User: How does this antibody Fv sit on its target, the RNA-binding protein KhpA from Chloroflexota?

Target: MERIQEFVEYIVKSLVSDHEHVLINVSEEHNTVRVNVNVAQEDIGRVIGRKGRTVNSIRSLLRVLGAESGMRVELDIE

Starting design: VH: QVQLQQSDAELVKPGASVKISCKASGYPYTKYYIHWVKQKPEQGLEWIGYITMETGITKYNEKFKGKATLTADKSSSTAYMQLNSLTSEDSAVYFCKMQGPGYWGQGTTLTVSS VL: DIVMTQSQKFMSTSLGNRVSVTCKASQNVFKSVAWFQQKPGQSPKTLIYSATRRASGVPDRFTGSGSGTDFTLTINNVQSEDLAEYFCQQGFLPPWTFGGGTKLEIK

In silico complex, binder last:
């Protein structure tokens, strides 16, 4: 949980211009880790990337991290 | 209007523990972090750590690991910081700060004396 | 740890003047810098976040600039209520360190 929090926080802060409004909330329910990412509205496009390439890359990395612990990881950008 | 209300000043003996509270009011969301900051008289500010109010995840400055323990009660919108094994070096004003909207608590003065 | 250096500990100015407070990061922090005002006996107040953005309710005579390693808080038309200490803080890599502060005196 804490590793996923730290990882996503670092990646998202590396992508956005408004670090003060980066809020990462990680929770676990059964075998699923839910990662909720809030950023300033102007930064949403930076996190998603062209054709969703950036957010999908983040999801791929999270899937690998989750698999090592037998967990499914879901990522939502709001 | 958003307020962070901290608990009252504490006077304690060396070796004791103290638990400082920080209650948020007037803010309708739970997806914020509470940061804790130490300020000694005539010295700068030191970041202690944060807690995510929604999910209870903590992060600490390595300097404060073992000294500070951060907890939260989401239902009362209250964050807590416990300081253990107090010494005179822990005498300071401690602030909480809300990440996101950027509000600060009024500060809690801790005095550790023999 | 990223060191935030405010090279001037004290500054003195007159009402109506323009003053600039500087802050230097020991490594690139992009625009992840905040500025705080602390008046004597009070808690800090957020003035600037993300290097250039004013917090709600902050007068437009406060402006922030810079990116990377060099950051500046500028106070135009200094008022008597600006008697305070000013701190920068980086928010890029933990621990989120503060500068040592700059005390502004008004003649």
């Amino acid at each position: 949980m804490e590793r996923i929090q730290e990882f996503v926080e670092y990646i998202v802060k590396s992508l956005v211009s408004d670090h003060e409004h980066v809020l990462i909330n990680v929770s676990e329910e059964h075998n699923t880790v839910r990662v909720n990412v809030n950023v300033a509205q102007e930064d949403i496009g930076r996190v998603i990337g062209r054709k969703g390439r950036t957010v999908n890359s983040i999801r791929s990395l999270l899937r690998v991290l989750g698999a090592e612990s037998g967990m499914r990881v879901e990522l939502d950008i709001e | 209007q958003v307020q962070l209300q901290q608990s009252d000043a504490e006077l304690v003996k060396p070796g004791a523990s103290v638990k400082i509270s920080c209650k948020a009011s007037g803010y309708p969301y739970t997806k914020y972090y509470i940061h804790w900051v130490k300020q000694k008289p005539e010295q700068g500010l030191e970041w202690i750590g944060y807690i995510t109010m929604e999910t209870g995840i903590t992060k600490y400055n390595e300097k404060f690991k073992g000294k500070a323990t951060l907890t939260a009660d989401k239902s009362s919108s209250t964050a807590y910081m416990q300081l253990n094994s107090l010494t005179s070096e822990d005498s300071a004003v401690y602030f909480c700060k809300m990440q996101g909207p950027g509000y600060w608590g009024q500060g809690t003065t801790l005095t550790v004396s023999s | 740890d990223i060191v935030m250096t405010q090279s001037q500990k004290f500054m003195s100015t007159s009402l109506g003047n323009r003053v600039s407070v500087t802050c230097k990061a020991s490594q690139n922090v992009f625009k992840s810098v905040a500025w705080f005002q602390q008046k004597p006996g009070q808690s800090p107040k957020t003035l600037i976040y993300s290097a250039t953005r004013r917090a709600s309710g902050v007068p437009d005579r406060f402006t922030g600039s810079g990116s990377g390693t060099d950051f500046t808080l500028t106070i135009n038309n200094v008022q008597s209520e600006d008697l305070a200490e000013y701190f920068c803080q980086q928010g890029f890599l933990p621990p989120w360190t503060f500068g040592g502060g700059t005390k502004l005196e008004i003649k």

Model: The heavy chain (HC) meets the target's first helix and the strand from Leu23 to Ser27. The light chain (LC) covers that helix's far end and, with CDR-H3, the loop from Ser17 to Val22. All structures and binding effects here come from computation, not measurement.

Numbering runs sequentially along each chain, and residues without HC or LC are the target's. Each trial is compared with the parent, the best design so far.

User: What do LC F30R and K31L do?

Model: Predicted binding is stronger, and this becomes the parent. In CDR-L1, LC Arg30 packs against His19, where phenylalanine had no steady contact, and LC Leu31 rests on Ser17, which lysine only grazed. Closer cover of the loop may explain the gain.

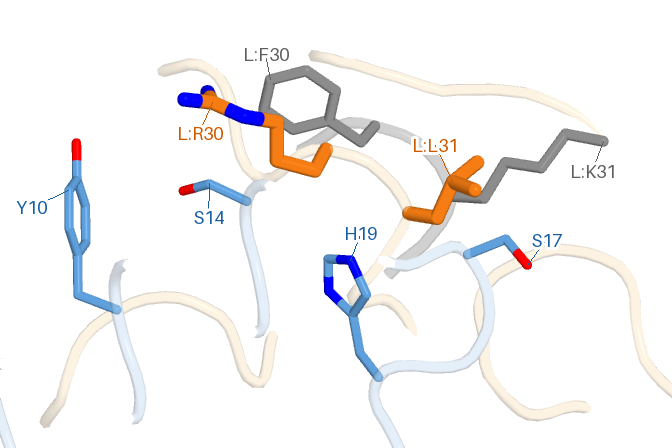
LC F30R and K31L near Ser17 and His19, with old side chains gray, new ones orange and target residues blue. Each close-up shows one of several predicted models, with close polar atoms joined by dashes; some don't hold up in repeat predictions, and the text doesn't count them.

User: What about HC Y33M and K59T?

Model: They bring a large predicted loss. In CDR-H1, methionine keeps HC Tyr33's packing on Leu23 but not its hydrogen bonds to Gln5 and the Ile24 backbone. Short, neutral threonine gives up HC Lys59's salt bridges to Glu2 and Glu6.

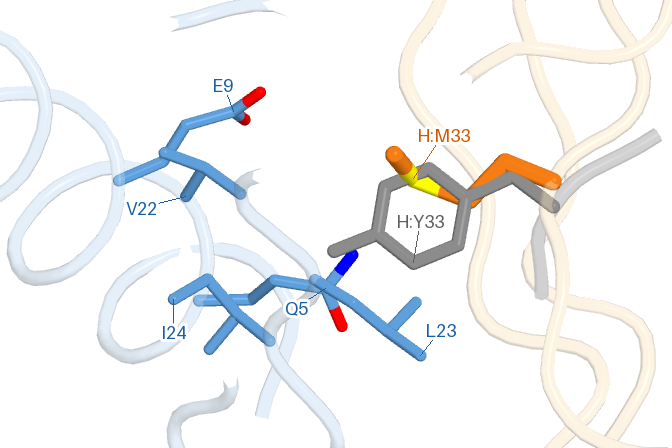
HC Y33M near Gln5, Leu23 and Ile24.

User: And HC Y33I with LC F92Y?

Model: Predicted binding is far weaker. No reliable pose emerges, so the new contacts are unknown. Isoleucine lacks HC Tyr33's hydroxyl, while tyrosine adds one where LC Phe92 meets Tyr10, Lys13 and His19.

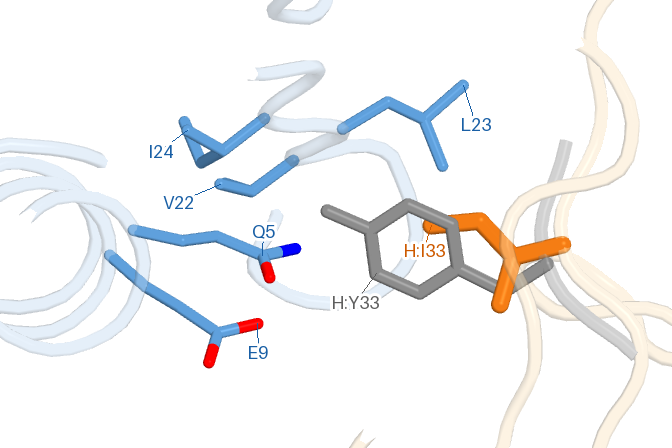
HC Y33I near Gln5, Leu23 and Ile24, overlaid on the parent's pose.

User: How do HC Y33F and LC F92L fare?

Model: The pair is predicted to be very harmful. HC Phe33 packs against Ile24 but cannot make tyrosine's hydrogen bonds, and LC Leu92 only brushes the residues the larger ring covered. Either could be responsible.

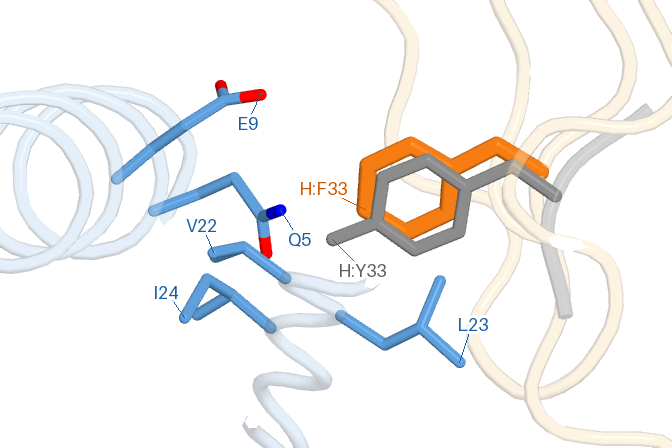
HC Y33F near Gln5, Leu23 and Ile24.

User: What happens with HC G100P and LC W96R?

Model: There is a predicted gain, and both carry forward. In CDR-H3, proline trades glycine's backbone hydrogen bond to Glu20 for packing against Glu20, His21 and Leu23. In CDR-L3, arginine forms a salt bridge with Glu9, which tryptophan hardly reached, though it sits near the like-charged Lys13.

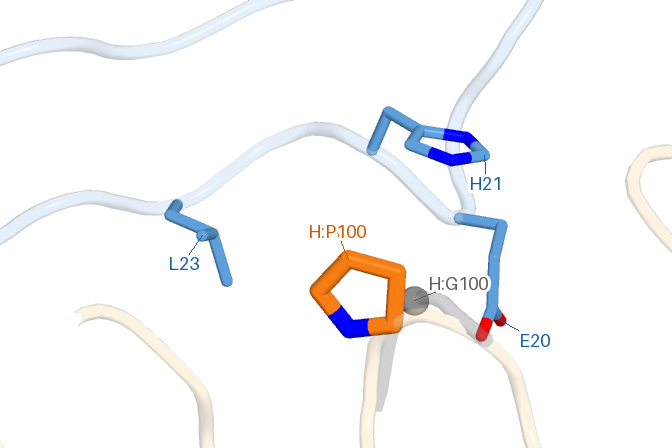
HC G100P near Glu20, His21 and Leu23.

User: What about HC T52N with LC L31K?

Model: Predicted binding weakens. HC Asn52 hydrogen-bonds to Asn25, which threonine only skimmed, but LC Lys31 gives up the Ser17 packing. Hydrogen bonds from HC Tyr33 to Gln5 and HC Tyr50 to Glu9 also disappear, perhaps outweighing the addition.

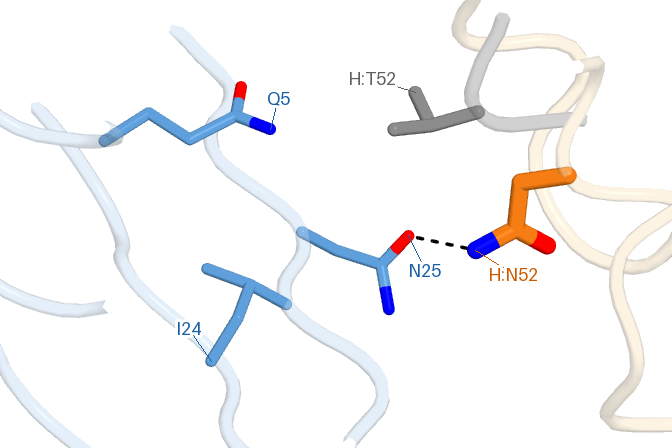
HC T52N near Gln5, Ile24 and Asn25.

User: And HC T55S with LC R96Y?

Model: Predicted binding is about the same, so the parent stays. In CDR-H2, serine hydrogen-bonds to Asn25 but loses threonine's packing and its bond to the Val26 backbone. LC Tyr96 exchanges the Glu9 salt bridge for a hydrogen bond to Lys13. These effects may offset each other.

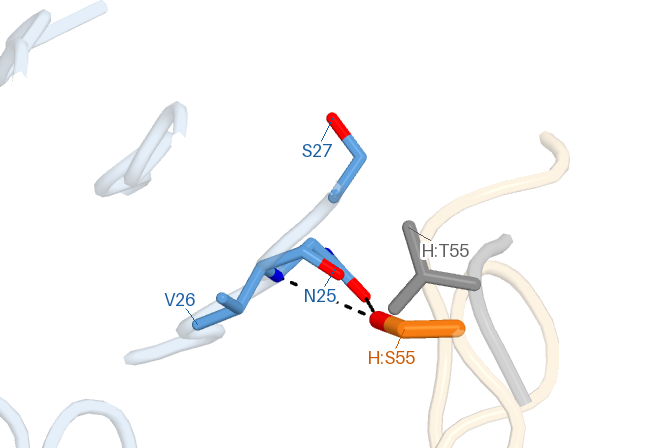
HC T55S near Asn25, Val26 and Ser27.

User: What do HC Y32N and LC L31S do?

Model: They are predicted to be harmless, but are not kept. HC position 32 only grazes Leu23 either way. LC Ser31 loosens the Ser17 contact, suggesting that leucine's packing is not essential.

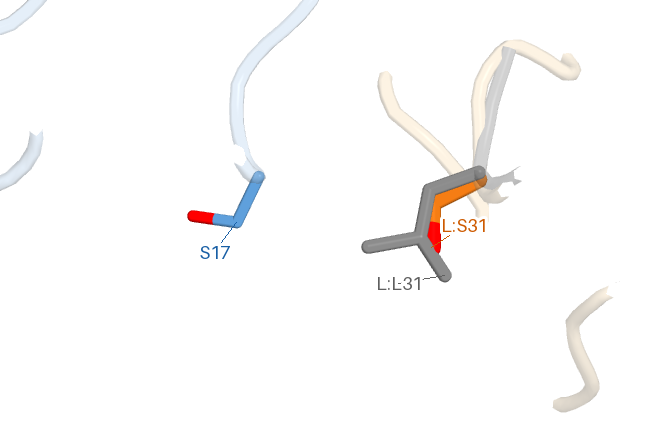
LC L31S beside Ser17.

User: How about LC R30S and R53A?

Model: The result is a predicted loss. LC Ser30 scarcely reaches His19. In CDR-L2, alanine removes LC Arg53's salt bridges to Asp18 and Glu42 and its hydrogen bond to Ser17, leaving that acidic patch without a positive partner.

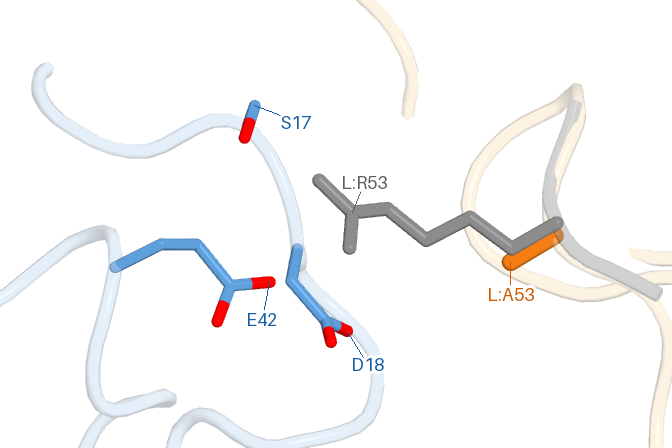
LC R53A near Ser17, Asp18 and Glu42.

User: And HC E54N with LC S32R?

Model: Predicted binding is much weaker, with no dependable pose to explain it. In the parent, HC Glu54 lies against Asn25 and little LC Ser32 hydrogen-bonds to His19, where arginine may be too bulky.

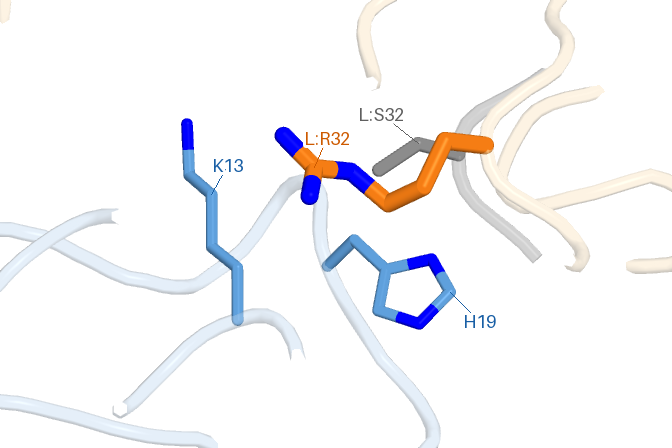
LC S32R near Lys13 and His19.

User: What about HC I57L and LC S50T?

Model: These conservative changes are predicted to be harmful. HC Leu57 keeps isoleucine's Gln5 contact but trades Met1 for Val26. LC Thr50 retains serine's bonds to the His19 and Glu20 backbone yet loses Asp18, possibly because of its extra methyl.

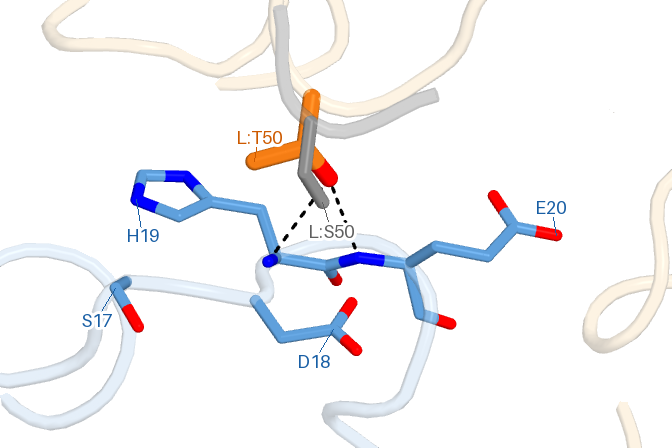
LC S50T near Asp18, His19 and Glu20.

User: How does HC T55I fare with LC R96Y?

Model: Predicted binding is weaker. LC Tyr96 again bonds to Lys13 instead of Glu9, while HC Ile55 loses the Val26 backbone bond and hardly meets the strand. Serine fared better alongside the same tyrosine, suggesting that this spot prefers a small hydroxyl side chain.

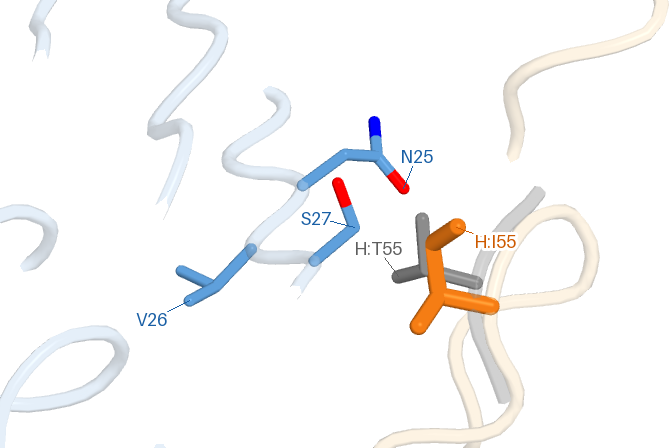
HC T55I near Asn25, Val26 and Ser27.

User: And HC I57Y with LC R96Y?

Model: This gives a predicted gain and becomes the parent. HC Tyr57 keeps the Met1 and Gln5 packing and adds Val26. LC Tyr96 hydrogen-bonds to both Glu9 and Lys13, without arginine's like charge. HC Lys59 shifts from Glu6 to Glu9 and Gln5, while HC Tyr33 releases Gln5. The wider ring at HC 57 plausibly helps, but neither change is tried alone.

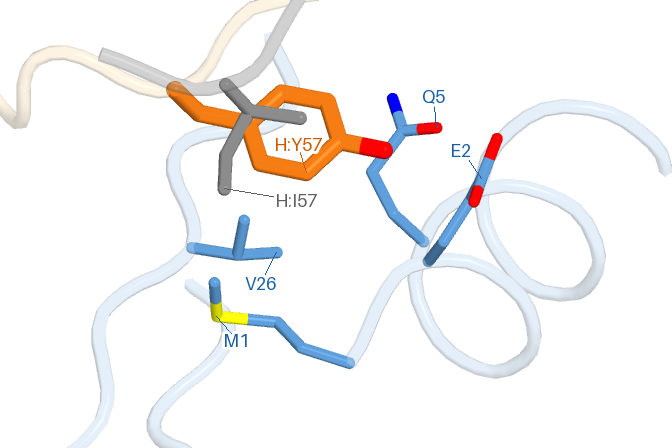
HC I57Y near Met1, Gln5 and Val26.

User: What do HC Y50S and LC S32K do?

Model: They cause a large predicted loss and leave the pose uncertain. Serine is probably too short for HC Tyr50's hydrogen bond to Gln5, and lysine may crowd LC Ser32's place against His19, close to the positive Lys13.

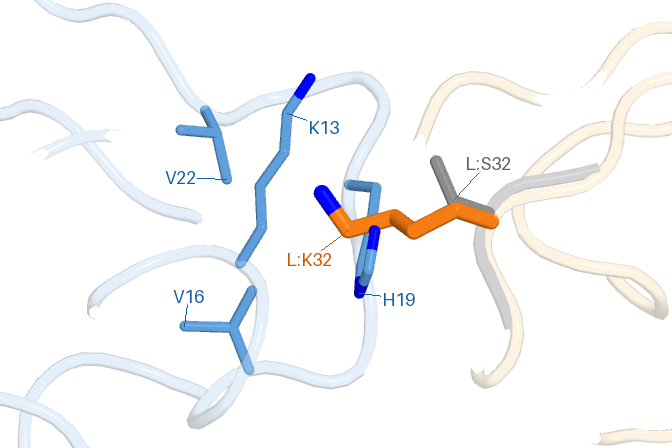
LC S32K near Lys13 and His19, overlaid on the parent's pose.

User: What about HC T55L and P100N?

Model: Predicted binding falls sharply. HC Leu55 touches Asn25 but loses Val26, backbone bond included. HC Asn100 gains a hydrogen bond to His21 but gives up proline's packing on Leu23, and may leave CDR-H3 more flexible.

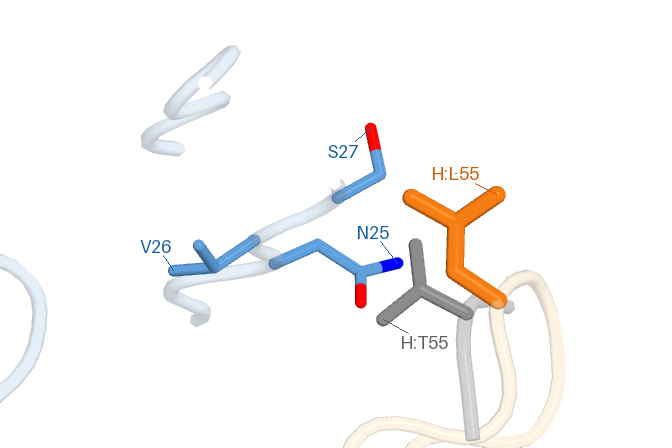
HC T55L near Asn25, Val26 and Ser27.

User: And LC S32R with Y49K?

Model: Together they are predicted to be very harmful. LC Arg32 reaches Lys13 and Ser14 but loses serine's hydrogen bond to His19. In the framework, LC Lys49 keeps tyrosine's Glu20 contact but not His21. Across the interface, HC Thr55 lets go of Val26, so the fit may have shifted.

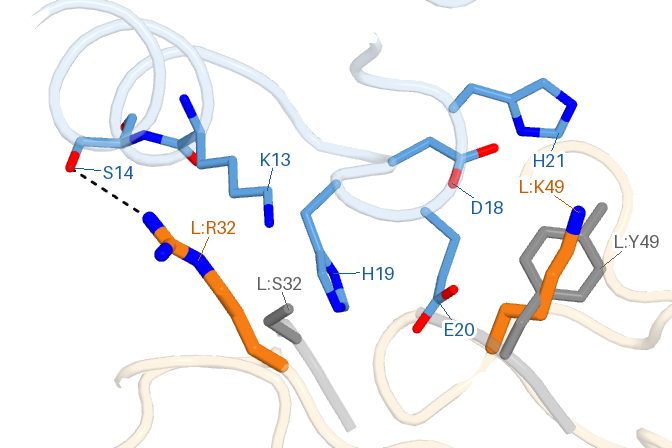
LC S32R and Y49K near Lys13, Ser14, His19, Glu20 and His21.

User: How do HC Y33H and LC Y49R fare?

Model: Predicted binding is far weaker. HC His33 stays on Leu23 but misses the Ile24 backbone, probably for lack of reach. LC Arg49 touches Glu20 but loses His21, which a flat ring may suit better.

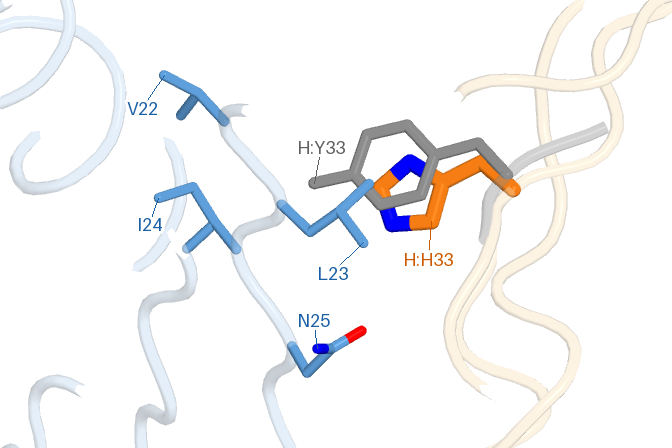
HC Y33H near Leu23 and Ile24.

User: Which design comes out best?

Model: The one carrying HC I57Y and G100P with LC F30R, K31L and W96Y. Its predicted binding is far stronger than the starting design's, and its modelled interface is confident.

Final design: VH: QVQLQQSDAELVKPGASVKISCKASGYPYTKYYIHWVKQKPEQGLEWIGYITMETGYTKYNEKFKGKATLTADKSSSTAYMQLNSLTSEDSAVYFCKMQPPGYWGQGTTLTVSS VL: DIVMTQSQKFMSTSLGNRVSVTCKASQNVRLSVAWFQQKPGQSPKTLIYSATRRASGVPDRFTGSGSGTDFTLTINNVQSEDLAEYFCQQGFLPPYTFGGGTKLEIK

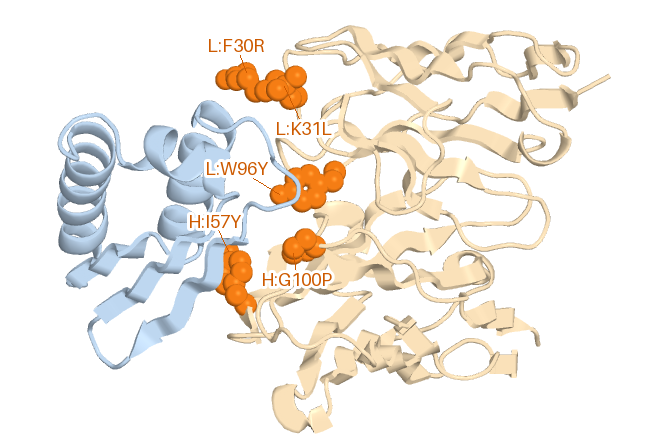
The final complex, with the target pale blue, the binder pale orange and side chains that differ from the start as orange spheres.

User: What does this target want from a binder?

Model: Changes come in pairs, so individual roles are inferred. Along the strand, the predictions favor hydroxyls that reach the backbone: HC Tyr33 at Ile24 and HC Thr55 at Val26. On the helix, they favor rings that pack, HC Tyr57 and LC Phe92, alongside polar partners for Gln5, Glu9 and Lys13: HC Tyr50, HC Lys59 and LC Tyr96.

Around the loop, they favor packing from HC Pro100, LC Tyr49 and LC Arg30, small serines at LC 32 and 50, and the positive LC Arg53 facing Asp18 and Glu42. HC 32 and LC 31 appear more tolerant.

The predictions argue against replacing HC Tyr33, putting larger hydrophobic side chains at HC 55, or placing long positive ones at LC 32 or 49.